# Side-chain swaps in a nanobody against a KTSC domain-containing protein

The target is a KTSC domain-containing protein from Hyphomicrobium.

Target sequence: MVKRRDFRKSSAIHAAEYDGARKTLDITFADGSCFTYLEVPDREYEGLVKAASVAEYFKKRIRDKYMCEERIVRRSSRTKKNAGTRKPRRTLH

Starting nanobody, numbered sequentially rather than by an antibody scheme: QLQLVESGGGLVQAGGSMRLSCAASRNIAGFIVGWHRQAPGKQRELVAKIRGENTYFADSVKGRFTISRDNTKNTVYLQMNSLKVEDTAVYYCAAQPIGRRGIYWGQGTQVTVSS

Backbone model:
């Protein structure tokens, strides 16, 4: 089941989406960037949504523990012009 | 910026061994370095990662693969033993900075395990 939370009180993190089947945690940041964190157990999502500070929870428990993939071009007309990077480009990006 | 170059891929018979190398353009002590793979028709998966002395392995490769780092050469190695046809994939090196968001990817190297 996919779970989602918007964080209106956090200036740094706007939303999280968790896919329990894939163990992926998608974080949408205030600047519009989105990263998918890999091999993340359910308890980290539950901890994130319950945390007093979502940003501090992320920095302390998620950012440097789980490898990630950057998700490219959600609002393509606004800030990011790397439209061809739907797959990671190796080395030369 | 950080550039990563994988090497060591190729064709190997099932039961064989192969070592992949990921050479970084600069010091990688401040990075989490991992190996991912993508088989035809499948999602890319994290196979192994290393941060300092701490290592992680996917269940599908535990006991068969090892990961190590040589900081003097800015290189991370994936030693793959007891290879199976199911290990056939493009293997990618990735480096993720500690303390901030981001990730750098290599170009990938093909590993083909024949029966």
């Amino acid at each position: 089941m996919v779970k989602r939370r918007d964080f209106r009180k956090s200036s740094a993190i706007h939303a999280a989406e968790y896919d329990g089947a894939r163990k992926t945690l998608d974080i949408t940041f205030a600047d519009g960037s989105c990263f998918t964190y890999l091999e993340v157990p359910d308890r980290e999502y539950e901890g994130l949504v319950k945390a007093a500070s979502v940003a501090e929870y992320f920095k302390k428990r998620i950012r440097d523990k789980y490898m990630c993939e950057e998700r490219i071009v959600r609002r393509s007309s606004r800030t990011k012009k790397n439209a061809g990077t739907r797959k990671p480009r190796r080395t030369l990006h | 910026q950080l550039q990563l170059v994988e090497s060591g891929g190729g064709l190997v018979q099932a039961g064989g061994s192969m070592r992949l190398s990921c050479a970084a353009s600069r010091n990688i002590a401040g990075f989490i370095v991992g190996w991912h793979r993508q088989a035809p028709g499948k999602q890319r998966e994290l196979v192994a990662k290393i941060r300092g002395e701490n290592t992680y392995f996917a269940d599908s490769v535990k006991g068969r693969f090892t990961i190590s780092r040589d900081n003097t050469k800015n290189t991370v190695y994936l030693q793959m033993n007891s290879l199976k046809v199911e290990d056939t994939a493009v293997y990618y090196c990735a480096a993720q900075p500690i303390g901030r968001r981001g990730i750098y990817w290599g170009q990938g190297t093909q590993v083909t395990v024949s029966s």

All structures, and all judgments of whether a swap strengthens, weakens or preserves binding, are computed rather than measured.

## Trial 1: Y to R at position 56

Swapping Y to R at position 56, in CDR2, gives a far poorer predicted binder than the start. Y56 only grazes target E39, yet the variant has no reliable pose. Arginine could in principle pair with that glutamate, so the contact does not explain the loss.

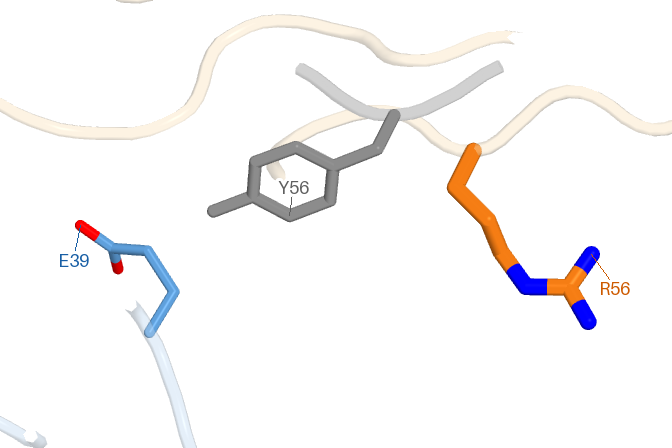
Y to R at position 56 near target E39, with the old side chain gray, the new one orange and the target blue. These views use one predicted model apiece and draw its polar contacts as dashes; the description keeps to bonds found in a majority of the models.

## Trial 2: I to M at position 32, Q to N at position 96

With I to M at position 32 in CDR1 and Q to N at position 96 in CDR3, the nanobody is a better predicted binder. I32 rests against target D64 and M67, whereas M32 lies along K65, Y66 and M67. The shorter N96 retains packing against target M67 and a hydrogen bond to the C68 backbone, but gives up those to R63 and Y66. Binder I103 also leaves target C68. Flexible methionine may fit this stretch better, though neither swap is isolated. Both enter the running best.

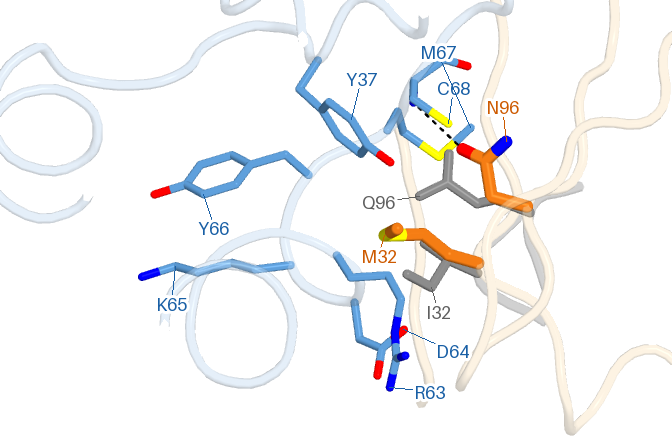
I to M at position 32 and Q to N at position 96, with target Y37 and R63 through C68.

## Trial 3: I to V at position 98, R to K at position 101

The CDR3 swaps I to V at position 98 and R to K at position 101 yield a much poorer predicted binder. In the running best, I98 contacts target D64, while R101 packs against F29, F35 and F58, forms a salt bridge with D31 and hydrogen-bonds to S33. The variant cannot be placed with confidence. Lysine keeps the charge but lacks arginine's flat, hydrogen-bonding head, which may matter, as may valine's shorter reach.

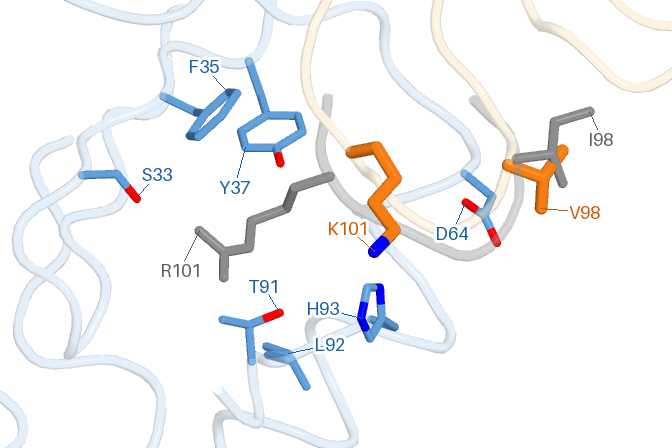
I to V at position 98 and R to K at position 101, overlaid on the earlier pose near target S33, F35 and D64.

## Trial 4: Y to R at position 56, G to F at position 102

Combining Y to R at position 56 with G to F at position 102 makes a far poorer predicted binder. In the running best, Y56 packs against and hydrogen-bonds to target E39, and CDR3's G102 brushes F35 and C68. No dependable pose remains. R56 is already harmful alone in the starting design, so the phenylalanine's share is unknown.

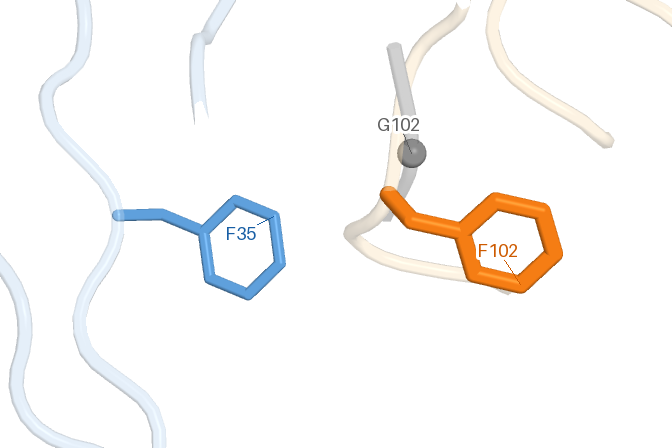
G to F at position 102, beside target F35.

## Trial 5: P to D at position 97, I to L at position 98, G to K at position 102

A better predicted binder results from P to D at position 97, I to L at position 98 and G to K at position 102, all in CDR3. P97 skims target D64 and I98 packs against it, but neither replacement holds a steady contact. K102 lightly touches target C68 and E69, rather than F35 and C68.

The pose shifts. Framework H36 and Q43 gain hydrogen bonds to target E39 and the A21 backbone, respectively, and CDR2's R51 gains a salt bridge with D64. Binder M32 leaves target K65, and binder L46 and K49 leave M67. The benefit may come from reseating the loop, since the new side chains touch little. All three swaps are carried forward.

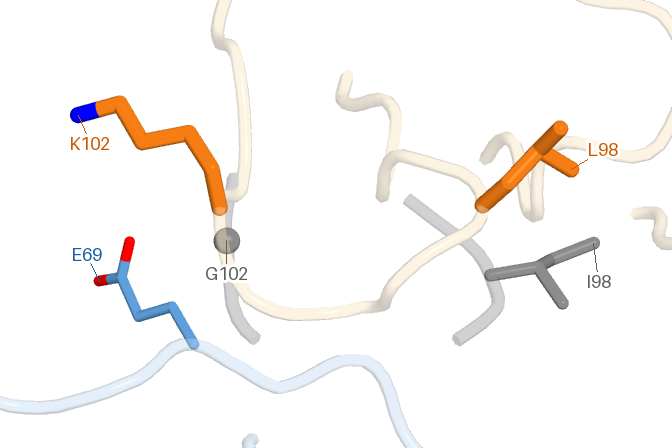
I to L at position 98 and G to K at position 102 near target E69, with the old binder overlaid on the new pose.

## Trial 6: R to N at position 100

On its own, R to N at position 100 produces a far poorer predicted binder. R100, in CDR3, hydrogen-bonds to the backbone of target R63 and Y66 and lies against C68. N100 makes no lasting contact, and new packing of binder M32 against target D64 does not compensate. Asparagine is probably too short to reach those backbone groups.

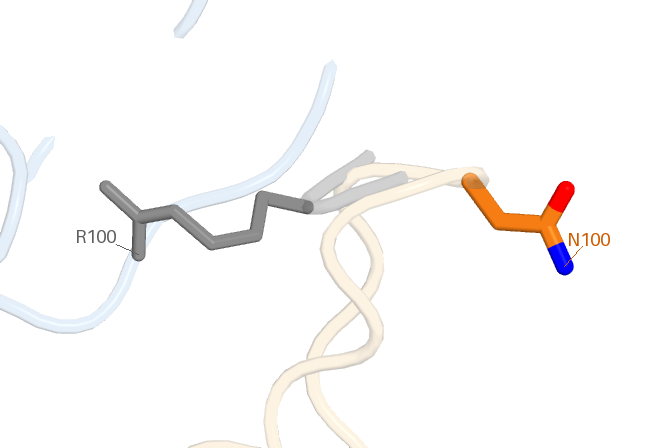
R to N at position 100, with the old binder overlaid on the new pose and no target residue close enough to draw.

## Trial 7: R to T at position 100, I to L at position 103

The variant with R to T at position 100 and I to L at position 103 is a poorer predicted binder. T100 holds none of arginine's contacts. L103, also in CDR3, still packs against target M67, C68 and E69 but loses L38 and the backbone hydrogen bond to E69. Binder R101 trades its bonds with target E70 for a hydrogen bond to the R63 backbone. Either swap could contribute.

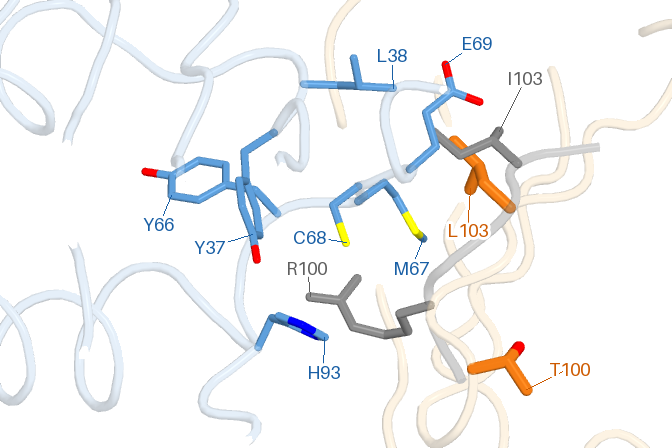
R to T at position 100 and I to L at position 103, with target L38 and Y66 through E69.

## Trial 8: A to L at position 94, R to N at position 101, K to Y at position 102

Together, A to L at position 94, R to N at position 101 and K to Y at position 102 give a much poorer predicted binder. Beforehand, A94 sits against target M67, R101 packs against F35 and holds E70 through backbone and charge, and K102 makes only glancing contact. The variant has no trustworthy pose. Crowding at target M67 and lost positive charge in CDR3 are both plausible causes.

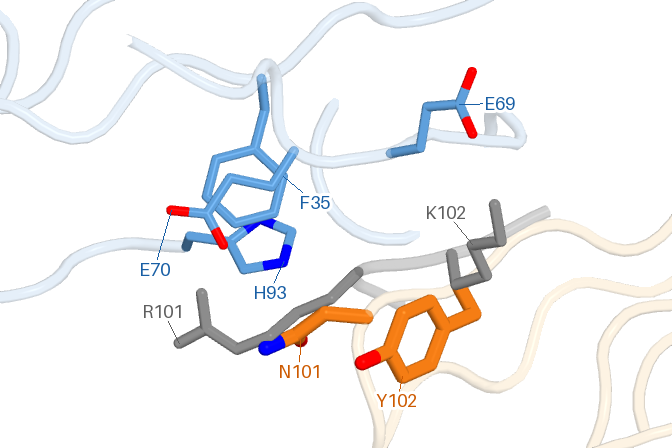
R to N at position 101 and K to Y at position 102, overlaid on the earlier pose near target F35, E69 and E70.

## Trial 9: R to F at position 51, A to I at position 94, G to R at position 99

Swapping R to F at position 51, A to I at position 94 and G to R at position 99 leaves a poorer predicted binder. Uncharged F51 only grazes target D64, losing the salt bridge. I94 still contacts target M67, while R99 lacks glycine's faint contact with H93. Hydrogen bonds from binder H36 to target E39 and from R100 to the target backbone also disappear, suggesting a disturbance beyond the swapped sites.

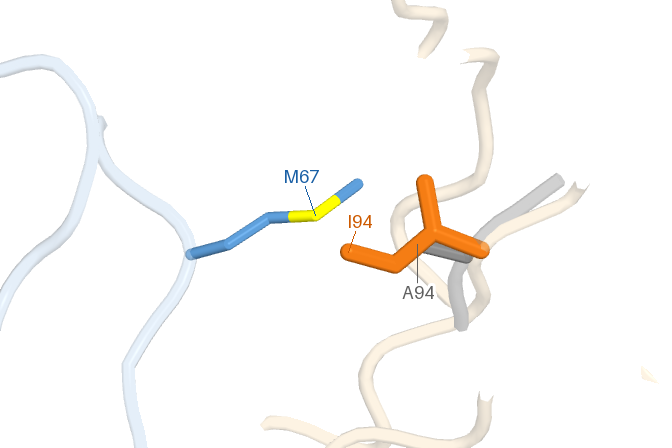
A to I at position 94, beside target M67.

## Trial 10: R to S at position 100, K to D at position 102

With R to S at position 100 and K to D at position 102, the design is a far poorer predicted binder. No pose is reliable. Serine probably cannot reach the backbone of target R63 and Y66 as R100 does, and aspartate may repel target E69, which K102 borders.

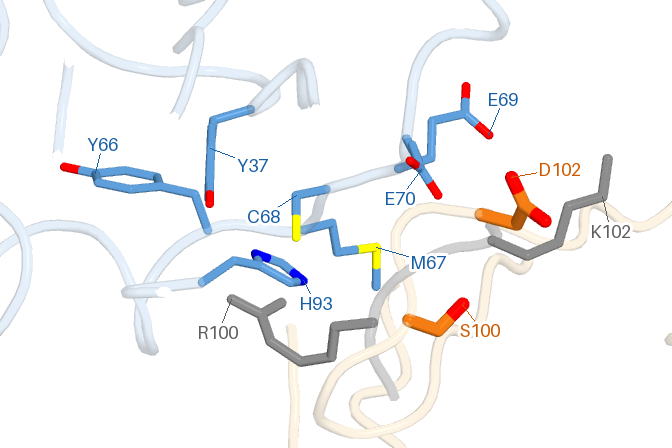
R to S at position 100 and K to D at position 102, overlaid on the earlier pose near target Y66 through E70.

## Trial 11: K to L at position 102

The single swap K to L at position 102 makes a much poorer predicted binder. Lysine brushes target C68 and E69, and leucine only E69. Elsewhere, binder R101 leaves target F35, binder K49 moves its hydrogen bond from the K65 backbone to that of D64, and Y56 gains packing against K65. Despite its sparse contacts, lysine may help through its charge near acidic target residues or by favoring the loop's shape.

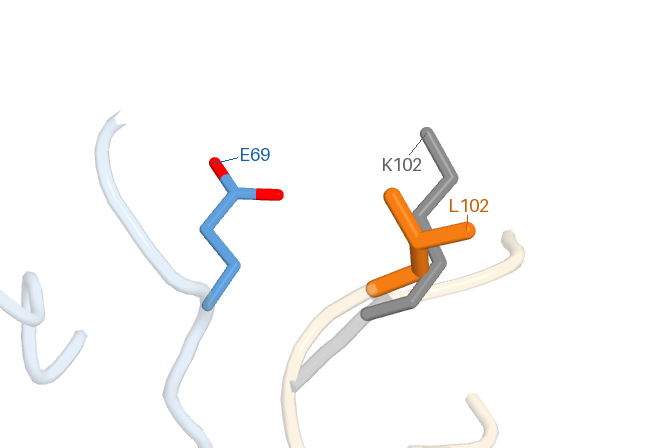
K to L at position 102, beside target E69.

## Trial 12: V to F at position 33

In CDR1, V to F at position 33 yields a far poorer predicted binder. Both side chains merely skim target M67, but binder R100 loses its hold on target R63, Y66 and C68, and R101 settles against C68 instead. The larger ring likely acts indirectly, by displacing CDR3.

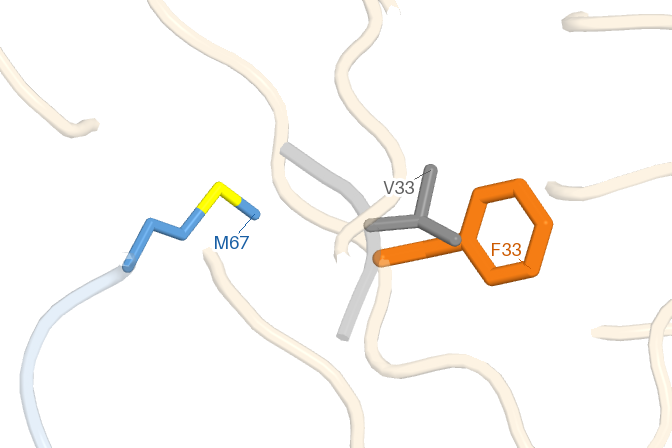
V to F at position 33, beside target M67.

## Trial 13: I to L at position 103

Tested alone, I to L at position 103 gives a poorer predicted binder. Leucine keeps packing against target M67 and E69 but loses L38, C68 and the backbone hydrogen bond to E69. Binder H36, Q43 and R51 lose polar links to target E39, A21 and D64, while M32 gains contact with K65. Binder R101 hydrogen-bonds to the target R63 backbone, bringing like charges together. Isoleucine's branch near the backbone seems to fit these target strands better.

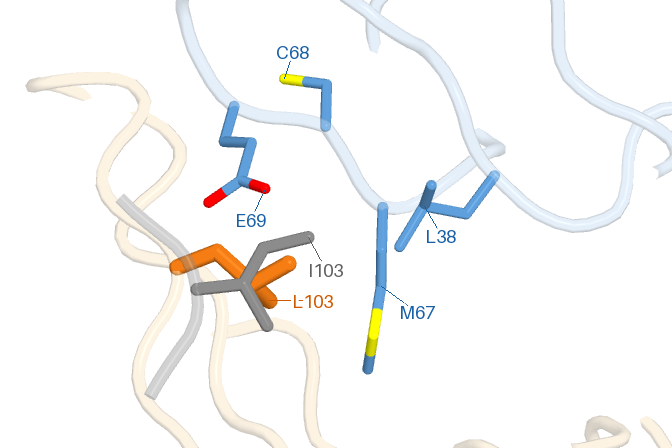
I to L at position 103, with target L38, M67, C68 and E69.

## Trial 14: Y to H at position 56

Swapping Y to H at position 56 produces a better predicted binder. In this pose, neither residue touches the target consistently. Binder H36 loses its hydrogen bond to target E39, and R51 its salt bridge with D64, so the contacts do not explain the gain. H56 joins the running best.

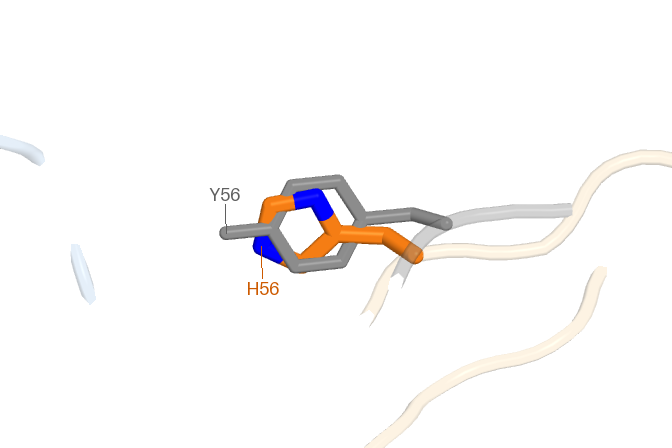
Y to H at position 56, with no target residue close enough to draw.

## Trial 15: R to K at position 51, N to S at position 96, R to N at position 100

A far poorer predicted binder follows from R to K at position 51, N to S at position 96 and R to N at position 100. The original residues all hydrogen-bond to the target backbone: R51 at D64, N96 at C68, and R100 at R63 and Y66. Each replacement is shorter, and no convincing pose emerges. Given trial 6, N100 alone could account for much of the loss.

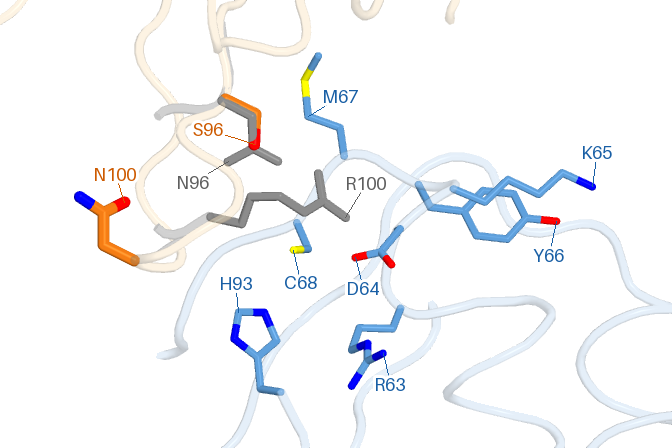
N to S at position 96 and R to N at position 100, overlaid on the earlier pose near target R63 through C68.

## Trial 16: K to Q at position 49, G to H at position 99

The design carrying K to Q at position 49 and G to H at position 99 is a poorer predicted binder. Q49, in CDR2, preserves the hydrogen bond to the target K65 backbone, while H99 loses glycine's light touch on H93. Framework L46 gains a backbone hydrogen bond to target E39, but binder M32 leaves Y66, and R51 and I103 lose hydrogen bonds to D64 and E69. Lost charge or lost glycine flexibility could be responsible.

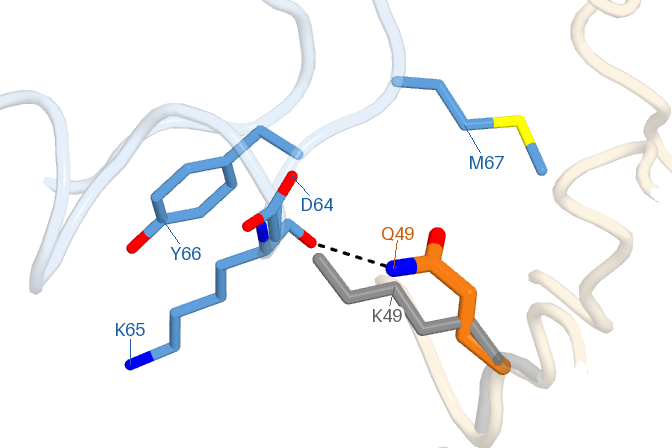
K to Q at position 49 near target D64 through M67, with the old binder overlaid on the new pose.

## Trial 17: R to K at position 51, R to Y at position 100, I to V at position 103

Combining R to K at position 51, R to Y at position 100 and I to V at position 103 gives a much poorer predicted binder. The pose shifts, and K51 lets go of target D64. Y100 packs against target F35, C68 and H93 and pairs backbones with E70, but lacks arginine's bonds to R63 and Y66. V103 keeps isoleucine's contacts except C68. The framework gains contacts with target E39 and K23, while binder M32, L46 and K49 lose theirs with Y66, E39 and K65. The new contacts apparently cannot replace the old.

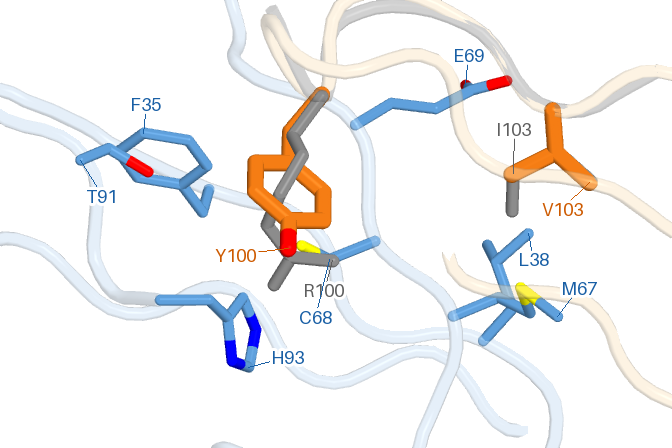
R to Y at position 100 and I to V at position 103 near target F35, L38, C68 and H93, with the old binder overlaid on the new pose.

## What the target wants from a binder

The overall best design comes from trial 14 and carries M32, H56, N96, D97, L98 and K102. It is a far better predicted binder than the start, with a confidently modelled interface.

Final sequence: QLQLVESGGGLVQAGGSMRLSCAASRNIAGFMVGWHRQAPGKQRELVAKIRGENTHFADSVKGRFTISRDNTKNTVYLQMNSLKVEDTAVYYCAANDLGRRKIYWGQGTQVTVSS

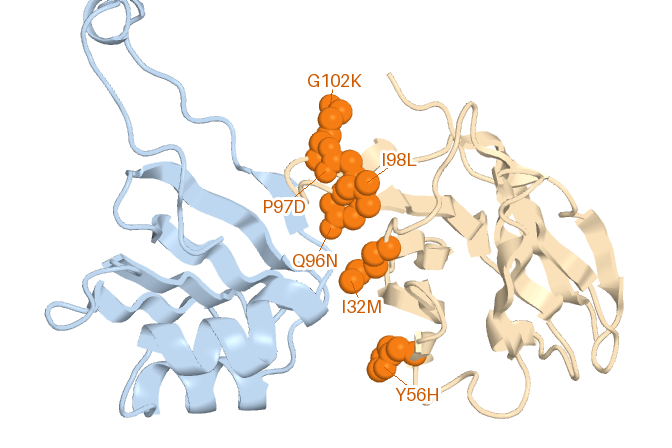
The final complex, with the target pale blue, the binder pale orange and side chains that differ from the start as orange spheres.

The predictions favor a binder that follows target R63 through E70, from helix into strand, and hydrogen-bonds to its backbone. Long, positive K49, R51 and R100 do this alongside the short amide of N96, with the clearest evidence for R100. Binder R101 adds a salt bridge with target E70 and packing against F35.

Around target M67, the favored side chains are nonpolar: flexible M32, small A94 and I103, where isoleucine outperforms leucine. Framework H36 and L46 rest against target E39. Positions with little direct contact also matter, with histidine preferred at binder position 56 and lysine at 102.

The predictions argue against shortening R100, and against phenylalanine at 33, arginine at 56 and leucine at 102 or 103. Swaps at binder positions 49, 51, 94, 99 and 101 are tested only in combinations, all unfavorable, so keeping those residues is the more tentative preference.